User: Here is a 91-residue minibinder against the organomercurial lyase MerB from Staphylococcus aureus. How does it sit?

Target: MCIRGRGWLFRPLLKMLAEGDPVPVEDIAAETGKPVEEVKQVLQTLPSVELDEQGRVVGYGLTLVPTPHRFEVDGKQLYAWCALDTLMFPALIGRTVHIASPCHGTGKSVRLTVEPDRVVSVEPSTAVVSIVTPDEMASVRSAFCN

Starting design: QPLPPPRRYVIIIKTDPEASAAMLRLLRRLSGYPRERINKLAEPPDDPDTVVYAFEGGRWRGRRVIGPGVVLVFEISEAELLRIIRRALSQ

Here is the predicted structure of the unmutated complex.
Amino acid sequence: MCIRGRGWLFRPLLKMLAEGDPVPVEDIAAETGKPVEEVKQVLQTLPSVELDEQGRVVGYGLTLVPTPHRFEVDGKQLYAWCALDTLMFPALIGRTVHIASPCHGTGKSVRLTVEPDRVVSVEPSTAVVSIVTPDEMASVRSAFCN
Amino acid sequence: QPLPPPRRYVIIIKTDPEASAAMLRLLRRLSGYPRERINKLAEPPDDPDTVVYAFEGGRWRGRRVIGPGVVLVFEISEAELLRIIRRALSQ
């Protein structure tokens, strides 16, 4: 995920998505203590939020919609929009996660187990996190984290 | 000649508790910034456009190839590393 969420919305939404089901706006409102209309308005301002045909949230950084970045929690197969999200989300949801994400250059799978405050295992042991500067790419910019 | 700014910052993923925690702490302080490219989990590249960072022996270290057979190696504080990456990611 390449965007900053609202402080009162993002973590509760991730926790609800981590349960593996689409999240109704009403459940978000109940959990956050915000009026349903305020939640709807905020969701409309979020770039790339993923909704189903019933208007339930199916993805925002953490997603039910398949991507190459596999994110398994409590035996439930979820996905992330980008590799960095897979490393950041375990702390936000307070859960241990099994991650499988392709190496961009080779296509080979990188596998991790991540606890909220540590990376427990990584294969291959040479795996890295790569961050590319947007200012360096301003003249040739062409891609998002999805 | 001054070195051009790097285009890519790579952080080695380690599993010892101190280095792992330092990496995750750094990444948490970067979350919420827009990024144009997928942050891929990949092996370290060996080119002059890339700086490779690792937490070793209680501190951050960086390395960058700057010429044929010449590698710059340096120590950096977490605060300065964060400042560099945030500046690189800001609009």

Model: Binder residues Arg7 to Ile13 run along target residues Ala127 to Thr133, pairing backbone to backbone as in a β-sheet. The binder's first helix lays Leu24 and Leu27 on a hydrophobic patch around target Leu87, while its Ser20 and Arg28 hydrogen-bond to the target's backbone. All structures and binding outcomes here are computational estimates, and none has been measured.

User: Taking each variant against its parent, the best design so far, is the binder mutation p.Arg7Ala deleterious to binding?

Model: No, it is predicted to be neutral, so the parent stays. This loop residue stops touching target Glu136 but keeps its backbone pairing with target Thr133, which needs no particular side chain.

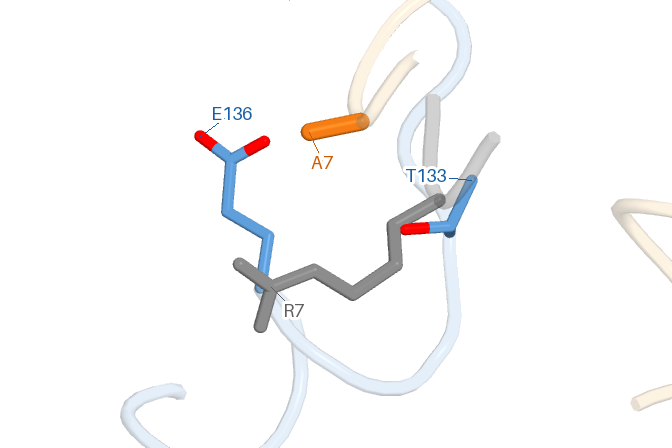
Close-up of p.Arg7Ala by target Thr133 and Glu136, with the old side chain gray, the new one orange and target residues blue. Throughout, dashed lines are the polar contacts of just the one model drawn; only those that persist from model to model count as bonds in the text.

User: True or false: p.Ser31Glu and the parent bind about equally.

Model: False; the variant is predicted to bind better and becomes the parent. Ser31, in a loop, has no lasting contact with the target. Glutamate is longer and negatively charged, and its new salt bridge with target Arg4 probably explains the gain.

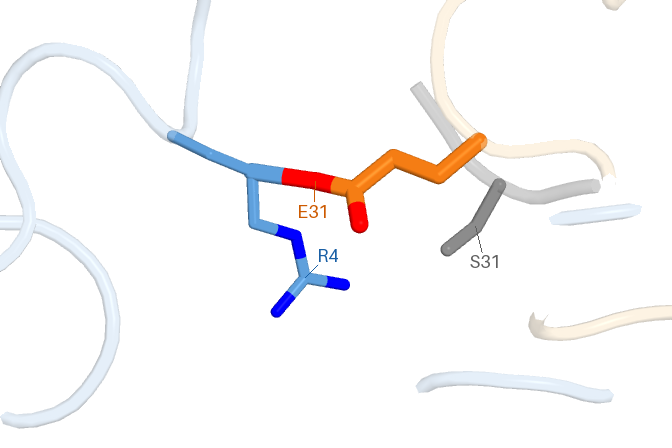
Close-up of p.Ser31Glu with target Arg4.

User: Is p.Arg8Leu a better binder than the parent?

Model: No, it is predicted to be far poorer, and no reliable pose emerges. In the parent's first strand, Arg8 hydrogen-bonds to target Ser130 and rests against target Val132. Leucine's side chain cannot make that bond, which may contribute, but there are no new contacts to inspect.

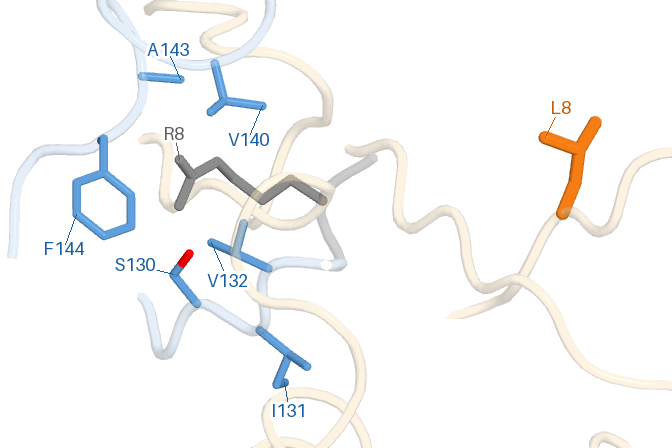
The p.Arg8Leu variant laid onto the parent's pose, near target Ser130, Ile131 and Val132.

User: Does binding survive p.Val10Ala + p.Pro44Ala intact?

Model: Yes, and it is predicted to improve, so both mutations carry forward. Strand position 10 gives up target Ser130 and loop position 44 gives up target Thr126, while both still touch target Val128. Smaller side chains may let the chains settle together, but neither mutation can be credited alone.

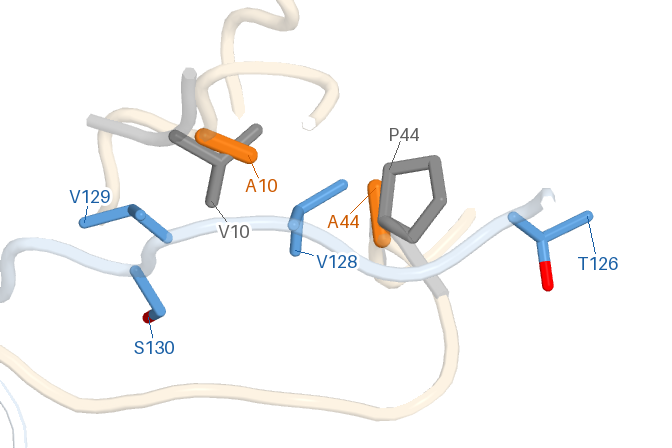
Close-up of p.Val10Ala + p.Pro44Ala with target Thr126, Val128, Val129 and Ser130.

User: Is p.Glu36Asp deleterious?

Model: No, it is neutral in the prediction, and is not kept. Neither acid makes a persistent target contact from this loop, so shortening the side chain seems to matter little.

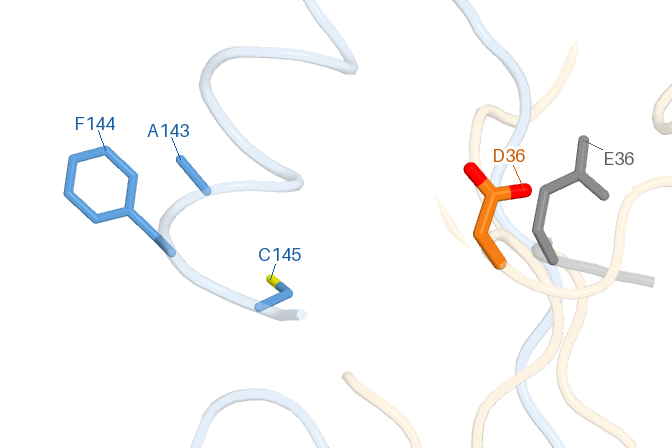
Close-up of p.Glu36Asp near target Ala143, Phe144 and Cys145.

User: Claim: p.Ser20Asn binds about as well as the parent. True?

Model: False; its predicted binding is worse. Like serine, asparagine touches target Arg118 and hydrogen-bonds to the backbone of target Val119, against which it also packs. However, binder Leu24 loses target Asp117, and binder Leu41 loses target Cys103. The larger residue may nudge the first helix out of place.

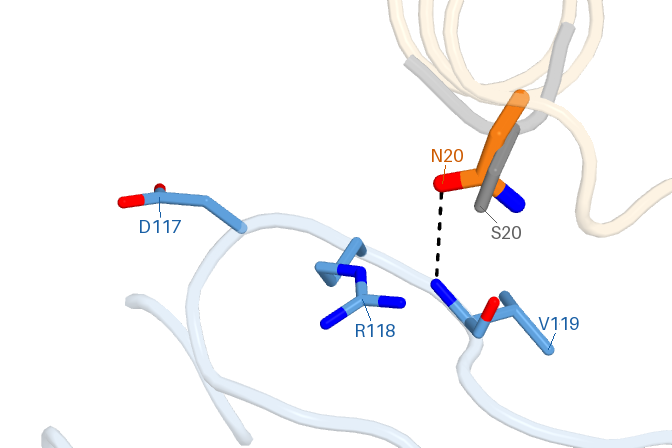
Close-up of p.Ser20Asn with target Asp117, Arg118 and Val119.

User: Does p.Ile11Phe make a better binder?

Model: No, a poorer one is predicted. The strand keeps its backbone pairing with target Val129, and the ring adds contact with target Ile131, but binder Leu27 loses target Met88. Phenylalanine may be too bulky here, and a branched residue like isoleucine suits a strand well.

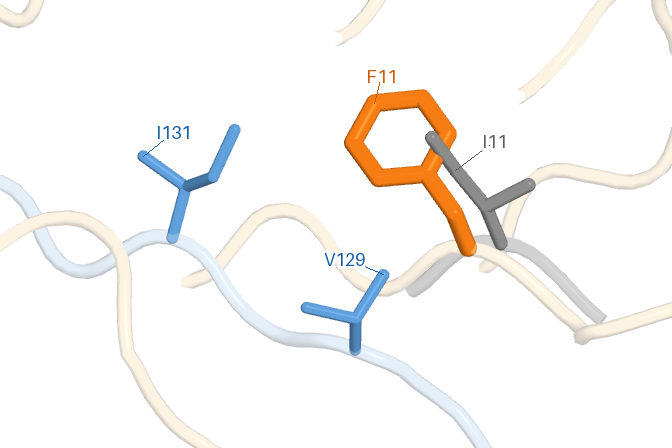
Close-up of p.Ile11Phe with target Val129 and Ile131.

User: Does binding hold up under p.Arg35Asn + p.Arg37Gln?

Model: No, it is expected to weaken. In this loop, position 35 trades a salt bridge to target Asp85 for contact with target Cys82 and Leu84. Position 37 keeps its backbone bond to target Val132 but stops packing on that residue and target Pro134. The lost charge pair is a plausible cause, though the two mutations are confounded.

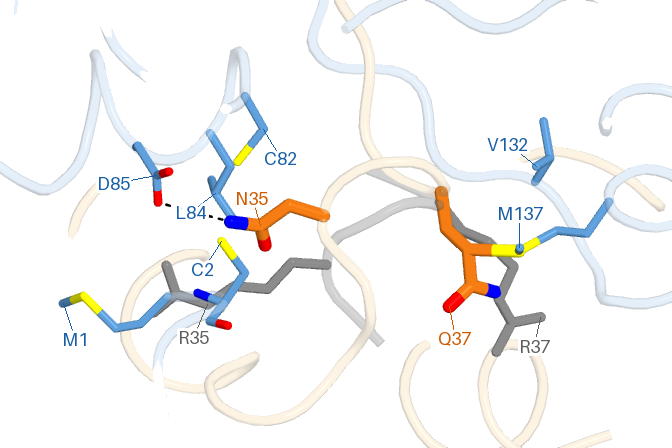
Close-up of p.Arg35Asn + p.Arg37Gln with target Cys82, Leu84, Asp85 and Val132.

User: Is p.Arg8Asn + p.Ala10Val harmful?

Model: Yes, it is predicted to be deleterious. Asn8 retains arginine's contacts with target Ser130 and Val132. The restored Val10 touches target Ser130 again, while binder Ala44 loses target Val128. This fits a preference for a small residue at position 10, but the shorter, uncharged Asn8 could equally be responsible.

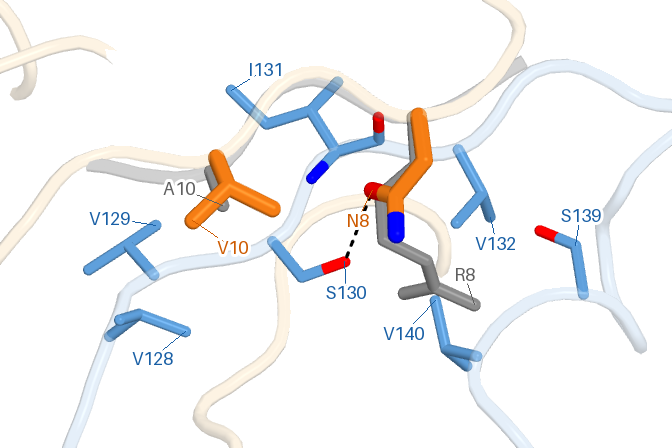
Close-up of p.Arg8Asn + p.Ala10Val with target Val128, Ser130 and Val132.

User: True or false: p.Ser20Ala + p.Asn39Gln is on par with the parent.

Model: False; the variant is modelled to bind worse. Alanine has no hydroxyl, so position 20 loses its hydrogen bond to target Val119. In the second strand, Gln39 stays paired with target Ser130 but loses contact with target Asn146. Either could matter; serine may suit position 20 by being both small and polar.

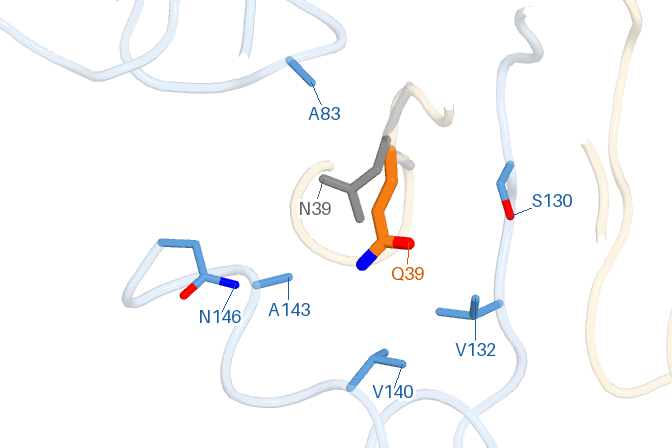
Close-up of p.Asn39Gln with target Ser130, Val132 and Asn146.

User: Is p.Arg37Lys an improvement on the parent?

Model: No, predicted binding is far poorer. Lysine keeps the charge, the backbone bond to target Val132 and the contact with target Pro134, but no longer packs on Val132. Binder Arg8 also loses its hydrogen bond to target Ser130, and binder Lys40 loses target Ala83 and Thr86. The small local change does not readily explain so large a drop.

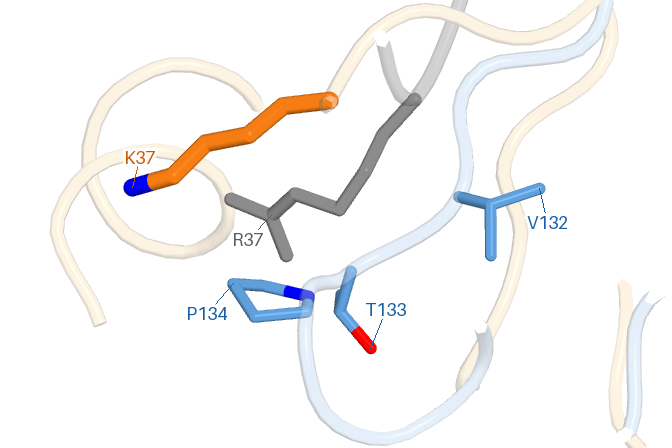
Close-up of p.Arg37Lys with target Val132, Thr133 and Pro134.

User: Does binding come through p.Ser20Asn + p.Glu43His intact?

Model: No, it is predicted to weaken greatly. Asn20 makes the same contacts as it does alone, and loop position 43 loses its faint touch on target Thr126 to Val128. The pose shifts, and binder Ile13 loses target Val119. Since p.Ser20Asn alone costs less, histidine probably adds to the damage.

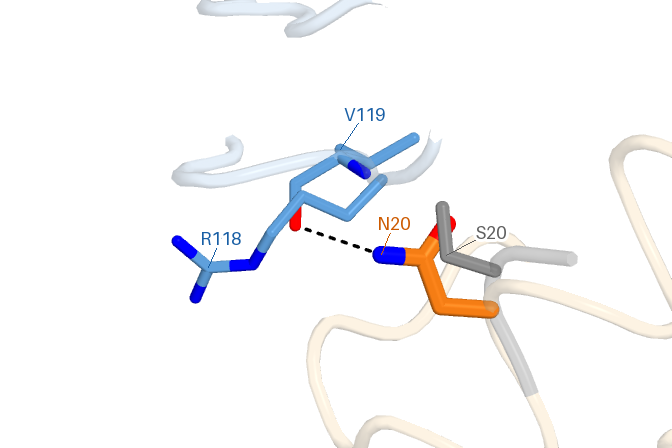
Close-up of p.Ser20Asn with target Arg118 and Val119, the parent laid onto the new pose.

User: Is p.Ala21Gly + p.Ala88Pro deleterious?

Model: Yes, severely so in the prediction, which finds no dependable pose. Ala21 only grazes target Asp117, and Ala88 only grazes target Thr133 and Pro134, but each sits in a binder helix. Glycine and proline both tend to destabilize helices, so the cost may lie in the fold, through either mutation or both.

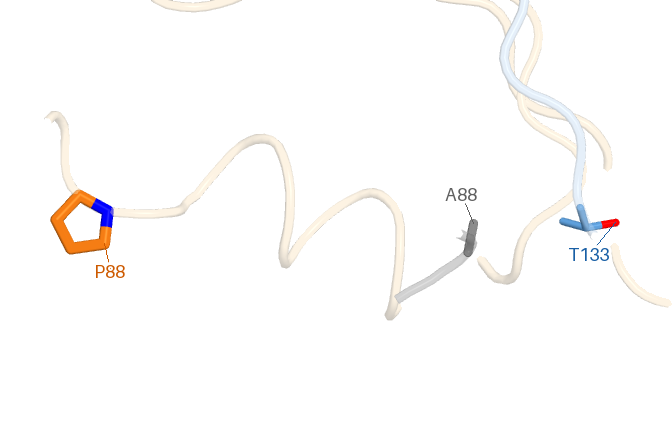
Close-up of p.Ala88Pro by target Thr133, the variant laid onto the parent's pose.

User: Claim: p.Lys40Tyr and the parent bind about equally. True or false?

Model: False; the variant is predicted to bind better and is the new parent. From the second strand, lysine touches target Ala83 and hydrogen-bonds to target Thr86 and Ser101. Tyrosine keeps the Ala83 contact and Thr86 bond, packs against target Leu87, Ser101, Val110 and Leu112, and pairs its backbone with target His104. An aromatic ring tipped with a hydroxyl seems well matched to this largely hydrophobic pocket with a polar partner.

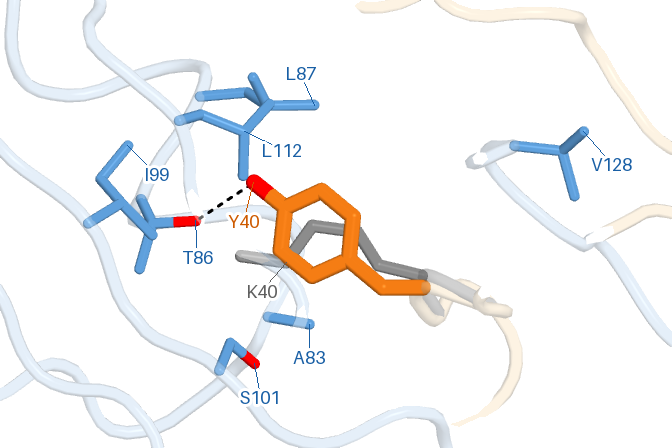
Close-up of p.Lys40Tyr with target Ala83, Thr86, Leu87, Ser101 and Leu112.

User: Is p.Ala42Ile the better binder?

Model: No, the two are predicted to be on par, and alanine stays. Both touch target Cys103 and Pro124 and make backbone bonds to target Thr126 and Ala127. Isoleucine also reaches target Lys108, so this loop apparently has spare room that brings no reward for filling it.

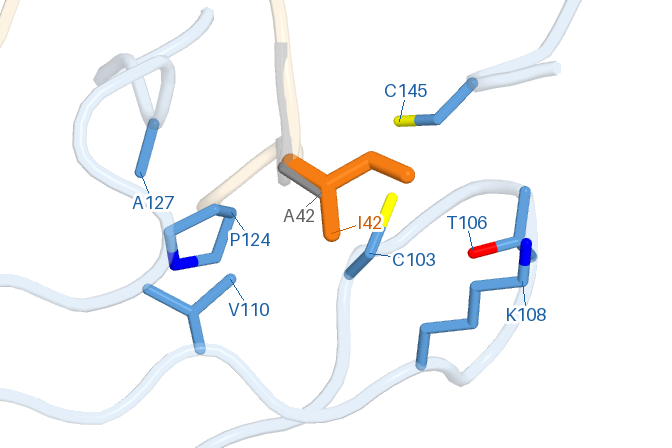
Close-up of p.Ala42Ile with target Cys103, Lys108, Pro124 and Ala127.

User: Does binding survive p.Arg35Lys?

Model: Yes, it is predicted to remain intact, with no gain to carry forward. Lysine preserves the salt bridge to target Asp85 and the packing on target Cys82 and Leu84, while exchanging target Ile3 for Cys2. Either positive side chain appears to serve.

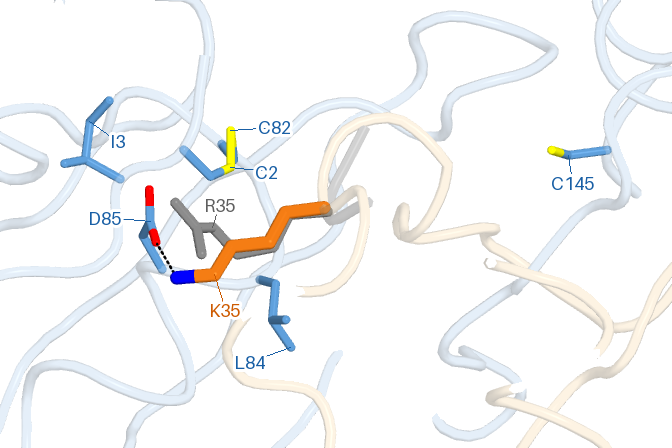
Close-up of p.Arg35Lys with target Cys2, Ile3, Cys82, Leu84 and Asp85.

User: Is p.Arg37Asn deleterious?

Model: No, it is computed to be neutral, and the parent stays. Asparagine keeps the backbone bond to target Val132 but sheds arginine's packing on target Val132, Thr133, Pro134 and Met137. Binder Arg8 also loses a salt bridge to target Glu136. Arginine's packing and charge therefore look dispensable in this parent, leaving lysine's large penalty in the earlier one unexplained.

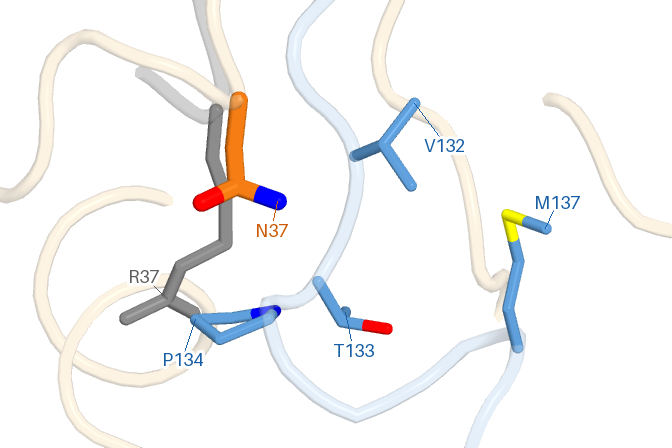
Close-up of p.Arg37Asn with target Val132, Thr133, Pro134 and Met137.

User: Which design is best overall?

Model: The one carrying p.Val10Ala + p.Ser31Glu + p.Lys40Tyr + p.Pro44Ala. It is predicted to bind far better than the start, with a confidently modelled interface.

Final design: QPLPPPRRYAIIIKTDPEASAAMLRLLRRLEGYPRERINYLAEAPDDPDTVVYAFEGGRWRGRRVIGPGVVLVFEISEAELLRIIRRALSQ

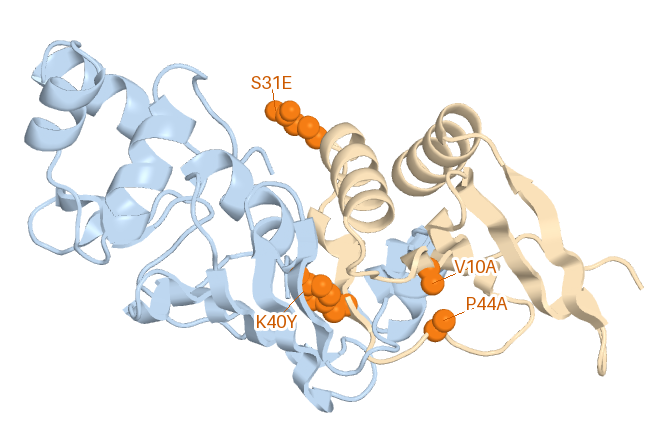
The final complex, with the target pale blue, the binder pale orange and side chains that differ from the start as orange spheres.

User: What does this target want from a binder?

Model: The predictions favor backbone pairing along target Ala127 to Thr133, supplied by binder residues 7 to 13 and 37 to 42. Hydrophobic side chains support it, with binder Ile13 against target Leu112 and Val119, and binder Leu24 and Leu27 over target Leu84, Leu87 and Met88.

On the binder, they favor tyrosine at 40 for the pocket by target Thr86, glutamate at 31 facing target Arg4, and probably a positive residue at 35 facing target Asp85. They also favor arginine at 8, serine at 20, isoleucine at 11, and alanines at 10 and 44 as a pair. Positions 7, 36 and 42 tolerate the substitutions tried.

They disfavor leucine at 8, phenylalanine at 11, asparagine at 20 and lysine at 37. With less certainty, since these come only in pairs, they disfavor histidine at 43 and glycine or proline at helix positions 21 and 88.